The target is a DNA-binding transcriptional regulator from Bacillales, a protein of the XRE family with a helix-turn-helix domain.

Target sequence: MRHWLIIARTEGEVSFTQEEIATKVNVKRQYYGMIEKGTRTPSVSLAKRIANILNFNWVIFFDSKGNNMLLSEADLHRKSEYKSDIS

Starting nanobody: QVQLVESGGGLVQAGDSLRLACAASGITFSSYSMGWFRQAPGKEREYIARIIAFLGRTYYADSVKGRYTISRDNAKNTAYLQMNSLKPEDTANYYCAARRPSTDYYDPRHFDYWGQGTQVTVSS

Here is the predicted structure of the unmutated complex.
């Protein structure tokens, strides 16, 4: 289960359903669901499209820490251009 | 048992700063998104800020943007709210909140667990 991806989809400034994201990146909802479940790994191209919509670094799909999101605060700050440290 | 305990409230003067803390127990803290809300007497509870789990993004209500900073320390199971340039209208009871990871929640401001609150009073 890619919990970080579920959080990115549901807890951002705008919340999306799985169907909405799947439509935006031109895949079936079931296939997107498998990506969130962790049973499918997206292509680099698909990972970049998802990450662009959900505003995170696509590399997290392929980082060994991505499925076990116990990141230190320092690791979290280094991995993103999020404004969490600026505000 | 999930518990959220706020601290750091008190009486301050306009223009002062104050830092609130929220100590969490009974959860895997790093997996929970955290938020702060406030409620002034006779008003509805107002969303202030949230910090999402894993990615650490922060979001703020327009009323406090630029003056308040939410943060977290996962090693201490604690969320913080730094409040600067305080005004009398910031007087309220401040509540910490925690959100479970869930595929069923589509409201980004939905929270499952709440603290008892800590009072902040800003005199002119």
């Amino acid at each position: 289960m890619r919990h970080w991806l579920i959080i990115a989809r549901t807890e951002g400034e705008v919340s999306f359903t799985q169907e909405e994201i799947a439509t935006k990146v031109n895949v079936k909802r079931q296939y997107y669901g498998m990506i969130e479940k962790g049973t499918r790994t997206p292509s680099v191209s698909l990972a970049k499209r998802i990450a662009n919509i959900l505003n995170f670094n696509w590399v997290i799909f392929f980082d060994s820490k991505g499925n076990n999101m116990l990141l230190s605060e320092a690791d979290l700050h280094r991995k993103s251009e999020y404004k969490s440290d600026i505000s | 048992q999930v518990q959220l305990v706020e601290s750091g409230g008190g009486l301050v003067q306009a223009g002062d700063s104050l830092r609130l803390a929220c100590a969490a127990s009974g959860i895997t803290f790093s997996s929970y998104s955290m938020g702060w809300f406030r409620q002034a007497p006779g008003k509805e509870r107002e969303y202030i800020a949230r910090i999402i789990a894993f990615l650490g993004r922060t979001y703020y209500a327009d009323s406090v943007k630029g003056r308040y900073t939410i943060s977290r320390d996962n090693a201490k199971n604690t969320a913080y709210l730094q409040m600067n340039s305080l005004k009398p209208e910031d007087t309220a009871n401040y509540y910490c909140a925690a959100r479970r990871p869930s595929t069923d929640y589509y409201d980004p401001r939905h929270f499952d667990y709440w603290g008892q609150g800590t009072q902040v009073t800003v005199s002119s």

Every structure and every binding effect described here was computed, and nothing was measured at the bench. Residue numbers simply count along each chain.

We began with two changes, Thr58 to Asn in the binder's second binding loop, CDR2, and Arg99 to Lys in its third, CDR3. Computationally, the binder carrying them bound unfavorably compared with the reference, which at this point was the starting nanobody. Thr58 had no steady contact with the target. Arg99 lay against the target's Glu11 and formed a salt bridge with it. Lysine kept the positive charge, but the model found no dependable placement for it. Perhaps arginine's broader, flatter charged group suited Glu11 better. The reference stayed as it was.

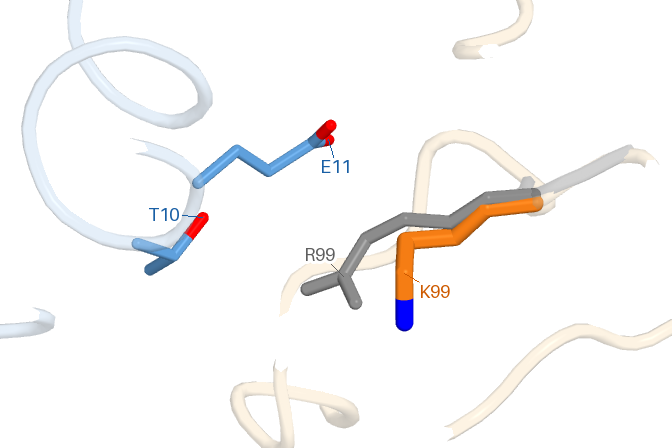
Arg99 to Lys near target residues Thr10 and Glu11, with the old side chain in gray, the new one in orange and the target in blue. Here and below, any dashes link polar atoms that lie close in one sampled model; a bond that most other predictions lack is treated as absent in the text.

Next came Tyr59 to His in CDR2 with Pro108 to His in CDR3. What this pair did, basically, was reduce predicted binding. In the reference, Tyr59 rested on the target's Gly12 and Glu13, while Pro108 sat against Glu11. Neither histidine could be placed with confidence. One inference is that the smaller, more polar ring covered less of the Gly12 and Glu13 surface than tyrosine had. Both changes were dropped.

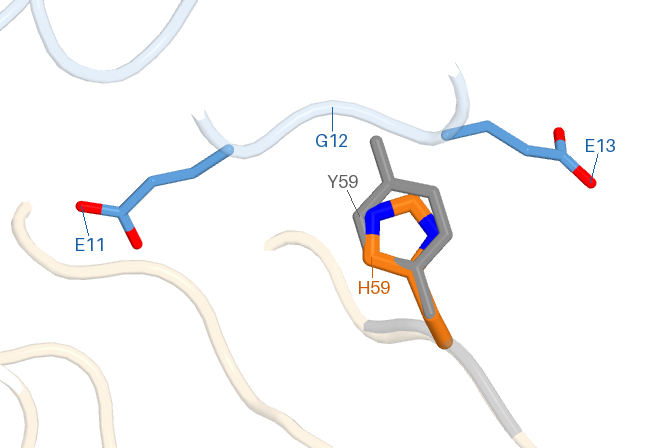
Tyr59 to His beside target residues Glu11, Gly12 and Glu13.

The following mutant changed Tyr105 to Arg and Pro108 to Leu, both in CDR3. In the event of these two changes, affinity for the target would probably increase. Tyr105 had only grazed the target's Thr10 and Ser15. Arg105 hydrogen-bonded to the backbone of Ser15, lay against Ser15 and Thr17, and formed a salt bridge with Glu20. Leu108 kept the contact with Glu11 and added Val14 and Ser15. The binder shifted a little: Thr103 gained a backbone hydrogen bond to Arg9, and Arg57 lost one to the backbone of Leu54. The new charge pair with Glu20 may have helped, though the two changes were never separated. Both were carried forward, and this mutant became the reference.

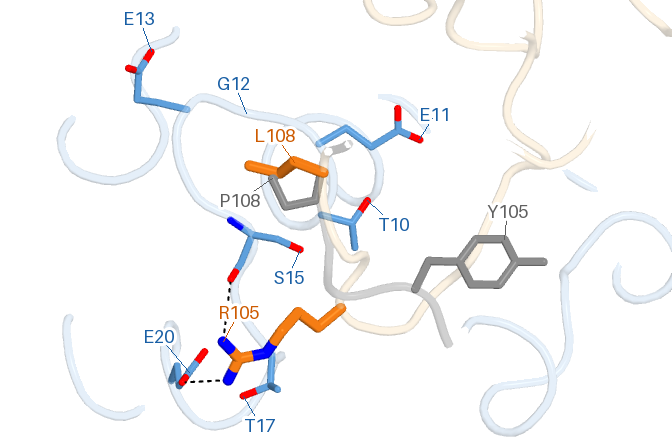
Tyr105 to Arg and Pro108 to Leu, drawn with target residues including Glu11, Ser15, Thr17 and Glu20.

We then took Ser33 to Lys in the first binding loop, CDR1, with His110 to Trp in CDR3. Computationally, the binder carrying both bound unfavorably compared with the reference. Ser33 had hydrogen-bonded to the target's Glu11, and His110 had touched nothing steadily. The model could not settle either new side chain. Lysine's charge ought to have suited Glu11, so its length may have been the trouble in a spot held by a small serine. The reference was kept.

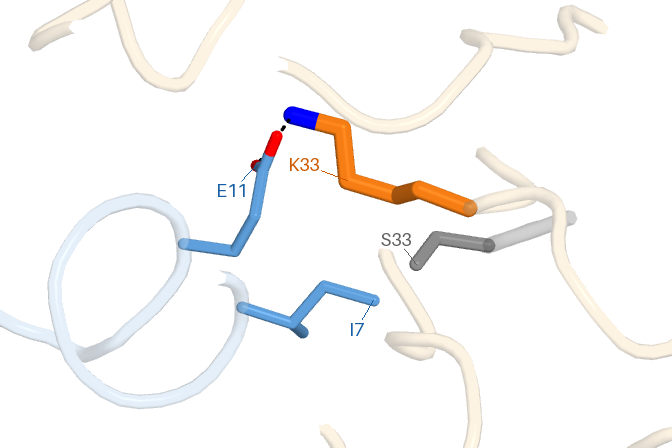
Ser33 to Lys near target residues Ile7 and Glu11.

Ser33 came up again, this time to Arg, along with Tyr59 to Arg. What the two changes did, basically, was cut predicted binding sharply. They replaced the serine that bonded to Glu11 and the tyrosine that covered Gly12 and Glu13, and no trustworthy position emerged for either arginine. Acidic residues lay close to both sites, so charge alone does not explain the loss. A fair inference is that both arginines were poor fits in size and shape. Neither was retained.

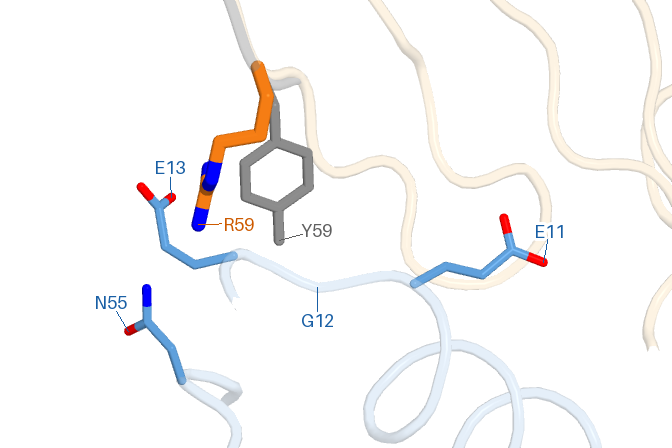
Tyr59 to Arg near target residues Glu11, Gly12, Glu13 and Asn55.

The next mutant paired Leu55 to Tyr in CDR2 with Pro101 to Arg in CDR3. In the event of these changes, affinity for the target would probably decrease. Leu55 had made light contact with the target's Trp4, Ala8 and Ile60, and Pro101 had brushed Leu76 and His77. The modelled positions of the replacements were too uncertain to read. Tyrosine may have been too bulky for leucine's place, but such slight contacts do not really account for the result. The reference stood.

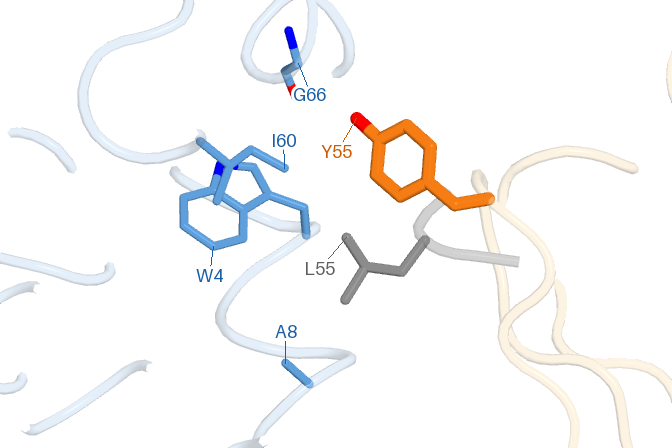
Leu55 to Tyr near target residues Trp4, Ala8, Ile60 and Gly66.

Two neighbors in CDR2 changed together next, Arg57 to Tyr and Tyr59 to Trp. Computationally, the binder carrying them bound less favorably than the reference. Arg57 had hydrogen-bonded to the backbone of the target's Asn55 and rested on that residue, and Tyr59 had covered Gly12 and Glu13. Neither new ring had a reliable pose. Tryptophan is aromatic too, so an aromatic ring was evidently not enough at 59; tyrosine's size and hydroxyl together may matter. We went back to the reference.

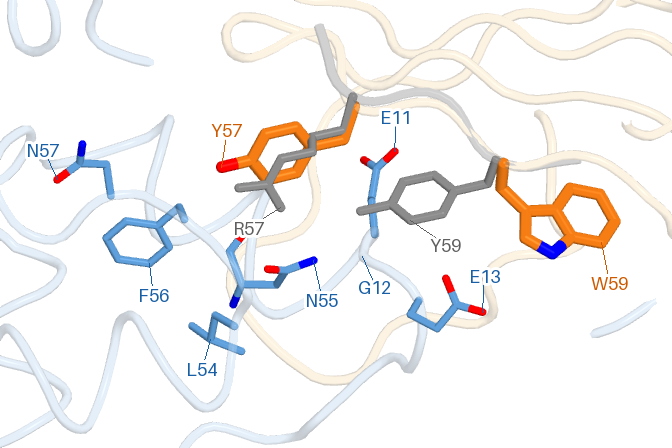
Arg57 to Tyr and Tyr59 to Trp, with target residues including Gly12, Glu13, Leu54 and Asn55.

After that came Ile52 to Arg in CDR2 and Asp104 to Gln in CDR3. What this combination did, basically, was weaken predicted binding. Ile52 had been in contact with the target's Ile7 and Glu11, while Asp104 made only passing contact with Arg9 and Thr10. The model left both new side chains unresolved. Arginine could in principle have paired with Glu11, but it is a long, charged replacement for a greasy residue beside Ile7, and that mismatch is the likelier reason. Neither change was kept.

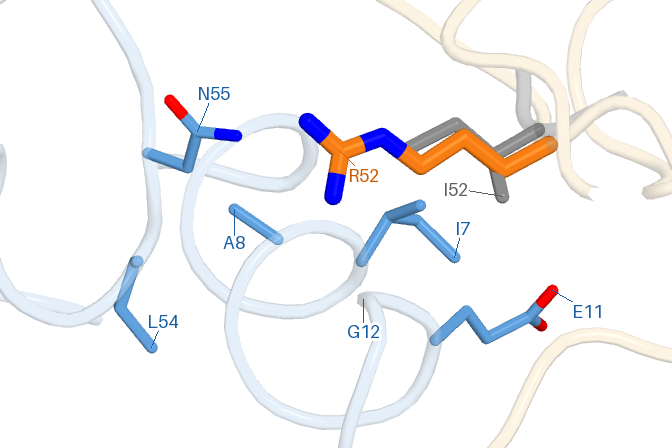
Ile52 to Arg near target residues including Ile7, Ala8 and Glu11.

Phe54 to Trp in CDR2 was tried with Pro101 to Arg in CDR3. In the event of this pairing, affinity would probably fall. Phe54 was well buried among the target's His3, Trp4, Ile7 and Met69; Pro101 was peripheral. Neither replacement had a clear placement. Tryptophan is larger than phenylalanine and may have been too big for that greasy patch, though the arginine could have contributed. The reference remained in place.

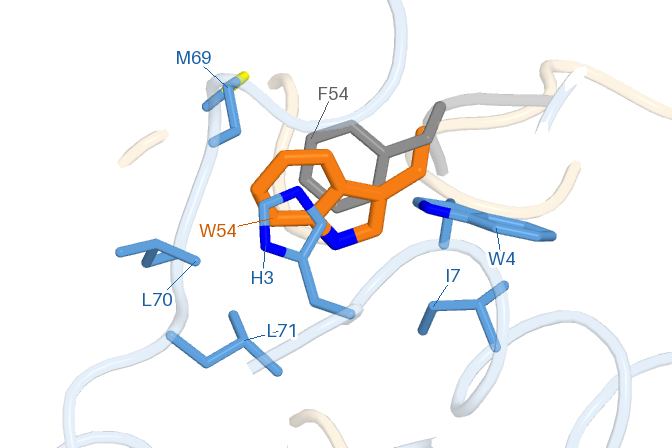
Phe54 to Trp near target residues including His3, Trp4, Ile7 and Met69.

Another mutant combined Tyr59 to Arg with Leu108 to Val in CDR3. Computationally, the binder carrying them bound far less favorably than the reference. The tyrosine's contact with Gly12 and Glu13 was at stake once more, as was Leu108's with Glu11, Val14 and Ser15. The model gave no firm position for either substitute. Valine is shorter than leucine and may have reached less of that surface, but the pair cannot be untangled. Both were discarded.

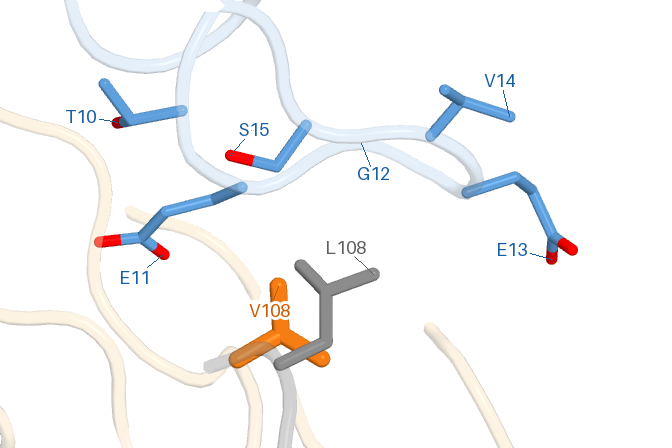
Leu108 to Val near target residues including Glu11, Val14 and Ser15.

Tyr59 to Arg returned, now beside Leu55 to Phe. What these changes did, basically, was reduce predicted binding by a wide margin. Leu55 had touched Trp4, Ala8 and Ile60 only lightly, whereas Tyr59 had a steady place on Gly12 and Glu13. Again, neither new residue could be located with confidence. Arginine at 59 had now come with three different partners and a large predicted loss each time, so it is the likelier culprit. The reference did not change.

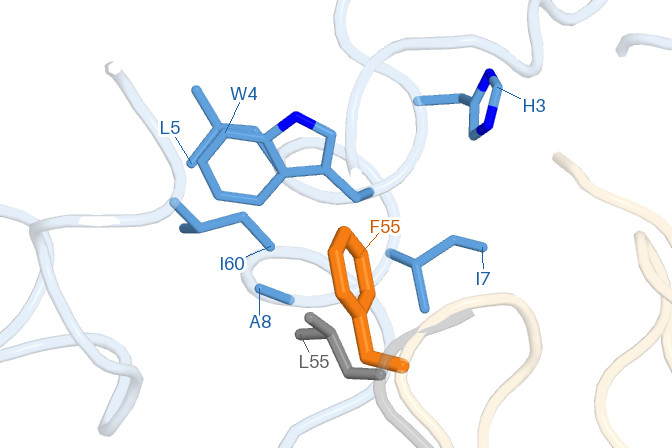
Leu55 to Phe near target residues including Trp4, Ala8 and Ile60.

We moved on to Ala53 to Pro in CDR2 and Tyr106 to Thr in CDR3. In the event of these two changes, affinity for the target would probably increase. Ala53 had scarcely met the target's Ile7, while Pro53 sat firmly against it. Tyr106 had used its backbone to hydrogen-bond to Ser15. Thr106 kept that bond, and its side chain added one to the backbone of Thr10. As the pose shifted, Arg57, Arg99 and Thr103 each gave up some packing. The extra nonpolar contact and the added hydrogen bond plausibly outweighed those losses, but their shares are unknown. Both changes were carried into the new reference.

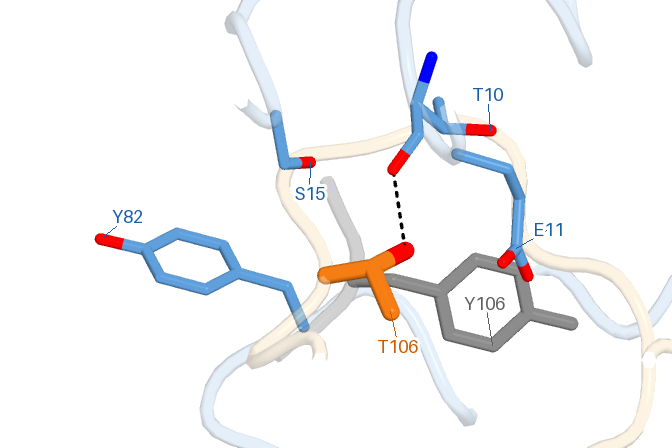
Tyr106 to Thr near target residues Thr10, Glu11, Ser15 and Tyr82.

Ile52 to Arg was then revisited, with Asp104 to Asn. Computationally, the binder carrying this pair bound much less favorably than the reference. Ile52 still lay on Ile7 and Glu11, and Asp104 had weak contacts with Arg9, Thr10, Ser15 and Thr17. No believable pose was found for the new side chains. The earlier inference holds: a long charged group was a poor substitute for isoleucine next to Ile7. Both changes were left behind.

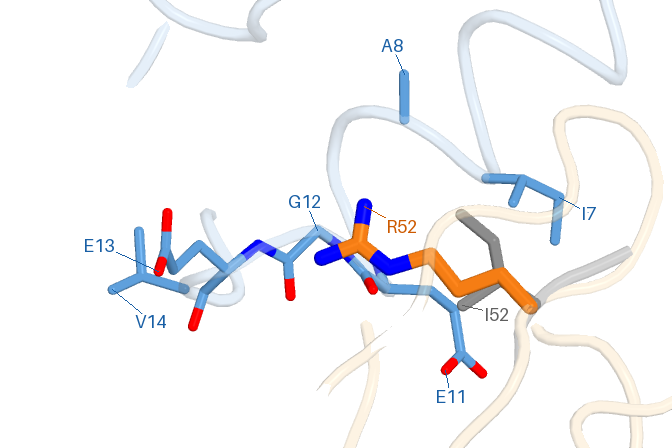
Ile52 to Arg near target residues including Ile7, Glu11 and Gly12.

The next pair was Pro53 to Asn and Thr103 to Tyr. What it did, basically, was lower predicted binding, even though new contacts formed. Asn53 lost the proline's hold on Ile7. Tyr103 gained a hydrogen bond to His3 and packing against Ile6 and Leu76, but the backbone bond to Arg9 went. Ser31 and Tyr32 picked up hydrogen bonds as the binder moved. Meanwhile Phe54 left His3 and Ile7 for Ile60, and Arg105 lost its bond to the backbone of Ser15. Perhaps the large tyrosine pushed better contacts aside. The reference was retained.

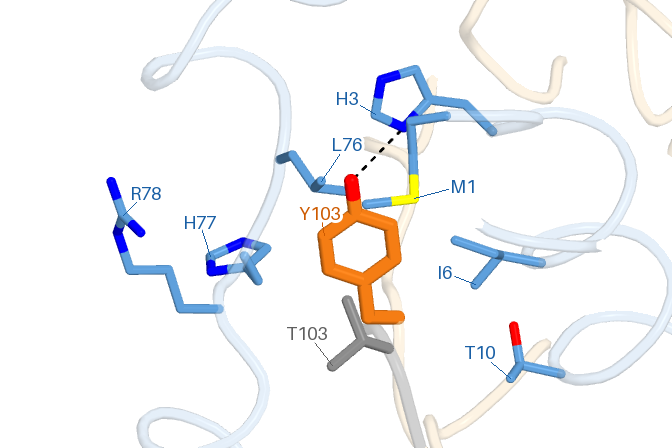
Thr103 to Tyr near target residues including His3, Ile6, Thr10 and Leu76.

In CDR3, Pro101 to Ala was joined with Arg105 to Trp. In the event of these changes, affinity would probably drop steeply. Ala101 actually gained contact with the target's Ile7. Trp105, however, kept only Ser15: the salt bridge with Glu20, the hydrogen bond to Ser15's backbone and the contact with Thr17 all vanished. Phe54 also left His3, and Thr106 lost its bond to Thr10's backbone. The likeliest reason is that an uncharged ring could not replace arginine opposite Glu20. Arg105 and Pro101 stayed.

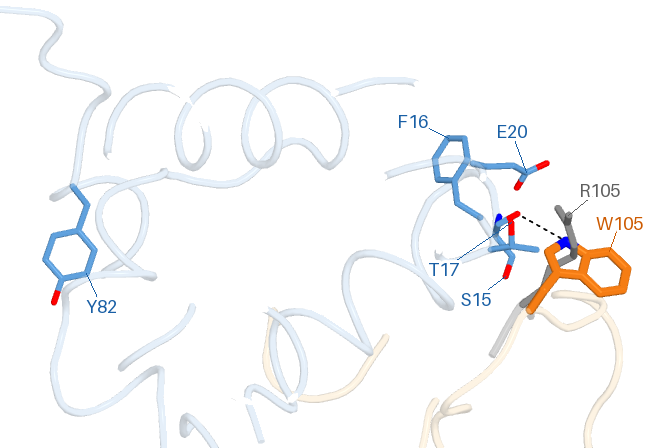
Arg105 to Trp near target residues including Ser15, Thr17 and Glu20.

Arg57 to Phe was tested with Ser102 to Gly. Computationally, the binder carrying both bound comparably to the reference. Arg57 had hydrogen-bonded to the backbone of Leu54 and Asn55 and rested on Phe56. Phe57 gave up those bonds but covered Phe56 and Ile60, and Gly102's backbone bonded to Thr10 and Glu11. Elsewhere, Arg105 and Thr106 lost hydrogen bonds to the target's backbone. Gains and losses seem to have roughly balanced. With no predicted advantage, the mutant was not adopted.

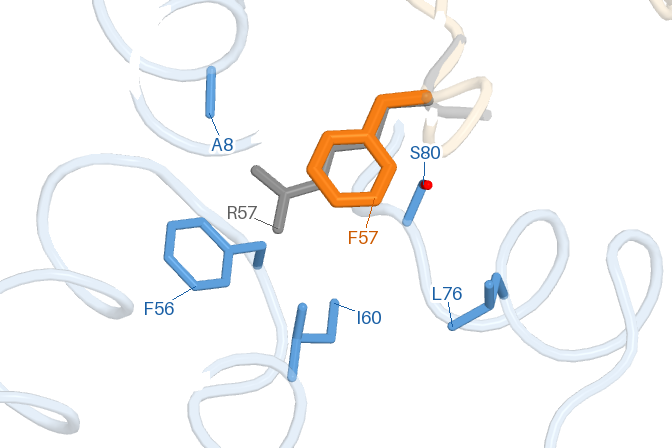
Arg57 to Phe near target residues including Ala8, Phe56 and Ile60.

Ile52 to Tyr and Arg57 to Gln followed. What this pair did, basically, was reduce predicted binding severely. It removed the isoleucine on Ile7 and Glu11 and the arginine bonded to the backbone of Leu54 and Asn55. The model was unsure where either new side chain went. Tyrosine, like arginine before it, is larger and more polar than isoleucine, which may be why position 52 resisted both. The reference was unchanged.

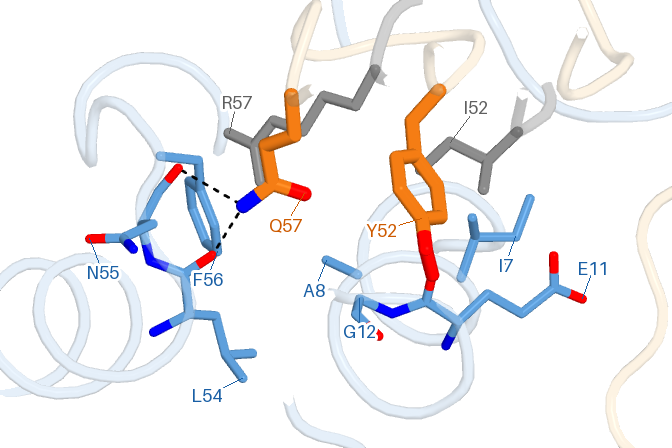
Ile52 to Tyr and Arg57 to Gln, with target residues including Ile7, Glu11, Leu54 and Asn55.

Then came Arg57 to His with Thr103 to Ser. In the event of these changes, affinity for the target would probably increase, and by a large margin. His57 kept a hydrogen bond to Asn55's backbone but lost the one to Leu54's and the packing on Phe56. Ser103 preserved the backbone bond to Arg9. Leu55 moved from Ala8 to Phe56, and Ser102 gained a backbone bond to Thr10, while Thr106 lost its side-chain bond there. The listed contacts do not fully explain so large a gain, nor say which change drove it. Both were carried forward in a new reference.

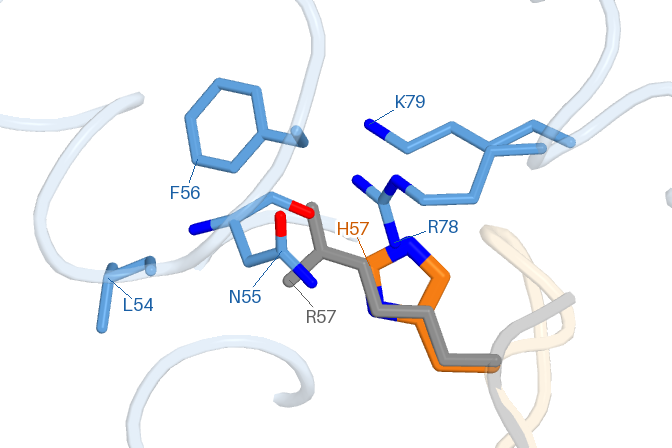
Arg57 to His near target residues including Leu54, Asn55 and Phe56.

Ser33 to Tyr and Pro101 to Val came next. Computationally, the binder carrying them bound far less favorably than the reference. Ser33 had its hydrogen bond to Glu11, and Pro101 only skimmed Ile7 and Glu11. Neither replacement was placed reliably. Tyrosine has a hydroxyl, as serine does, but it is far bulkier, and size would fit the losses with lysine and arginine too. The reference held.

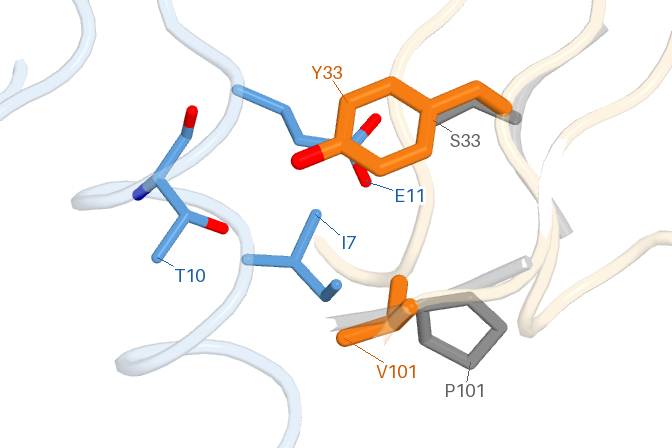
Ser33 to Tyr and Pro101 to Val near target residues Ile7, Thr10 and Glu11.

That left the mutant with His57 and Ser103 as the overall best. It also carried Pro53, Arg105, Thr106 and Leu108, and was predicted to bind far better than the starting nanobody, through a confidently modelled interface.

Final sequence: QVQLVESGGGLVQAGDSLRLACAASGITFSSYSMGWFRQAPGKEREYIARIIPFLGHTYYADSVKGRYTISRDNAKNTAYLQMNSLKPEDTANYYCAARRPSSDRTDLRHFDYWGQGTQVTVSS

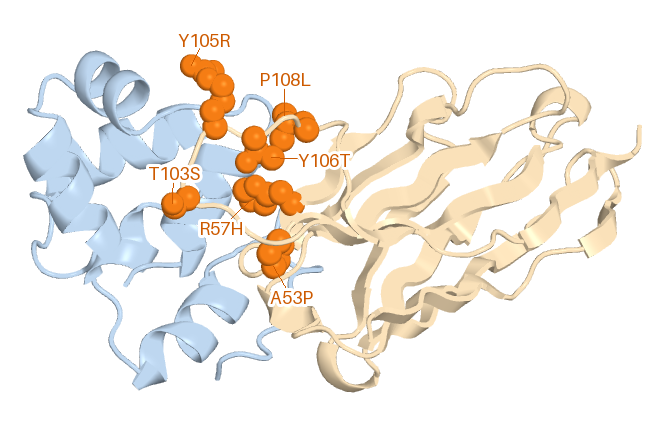
The whole final complex, with the target in pale blue, the binder in pale orange and the side chains that differ from the start as orange spheres.

So what did this target seem to want? The predictions favored a small serine at 33 for Glu11, and isoleucine at 52 with phenylalanine at 54 for the greasy surface around Ile7 and Trp4. They favored tyrosine at 59, over Gly12 and Glu13, and arginine at 99 for Glu11. Arginine at 105 suited Glu20 and Ser15, and leucine at 108 suited Glu11, Val14 and Ser15. Proline at 53 and threonine at 106 looked useful, but they arrived together. Position 57 was less clear: phenylalanine broke even, and histidine did well only alongside Ser103.

As for what to avoid, the predictions spoke against long, positively charged side chains at 33, 52 and 59, even with acidic residues nearby. They also disfavored bulk at 33 and the loss of arginine's charge at 105. Changes at Pro101 always accompanied a predicted loss, but always with a partner, so caution there is sensible rather than proven.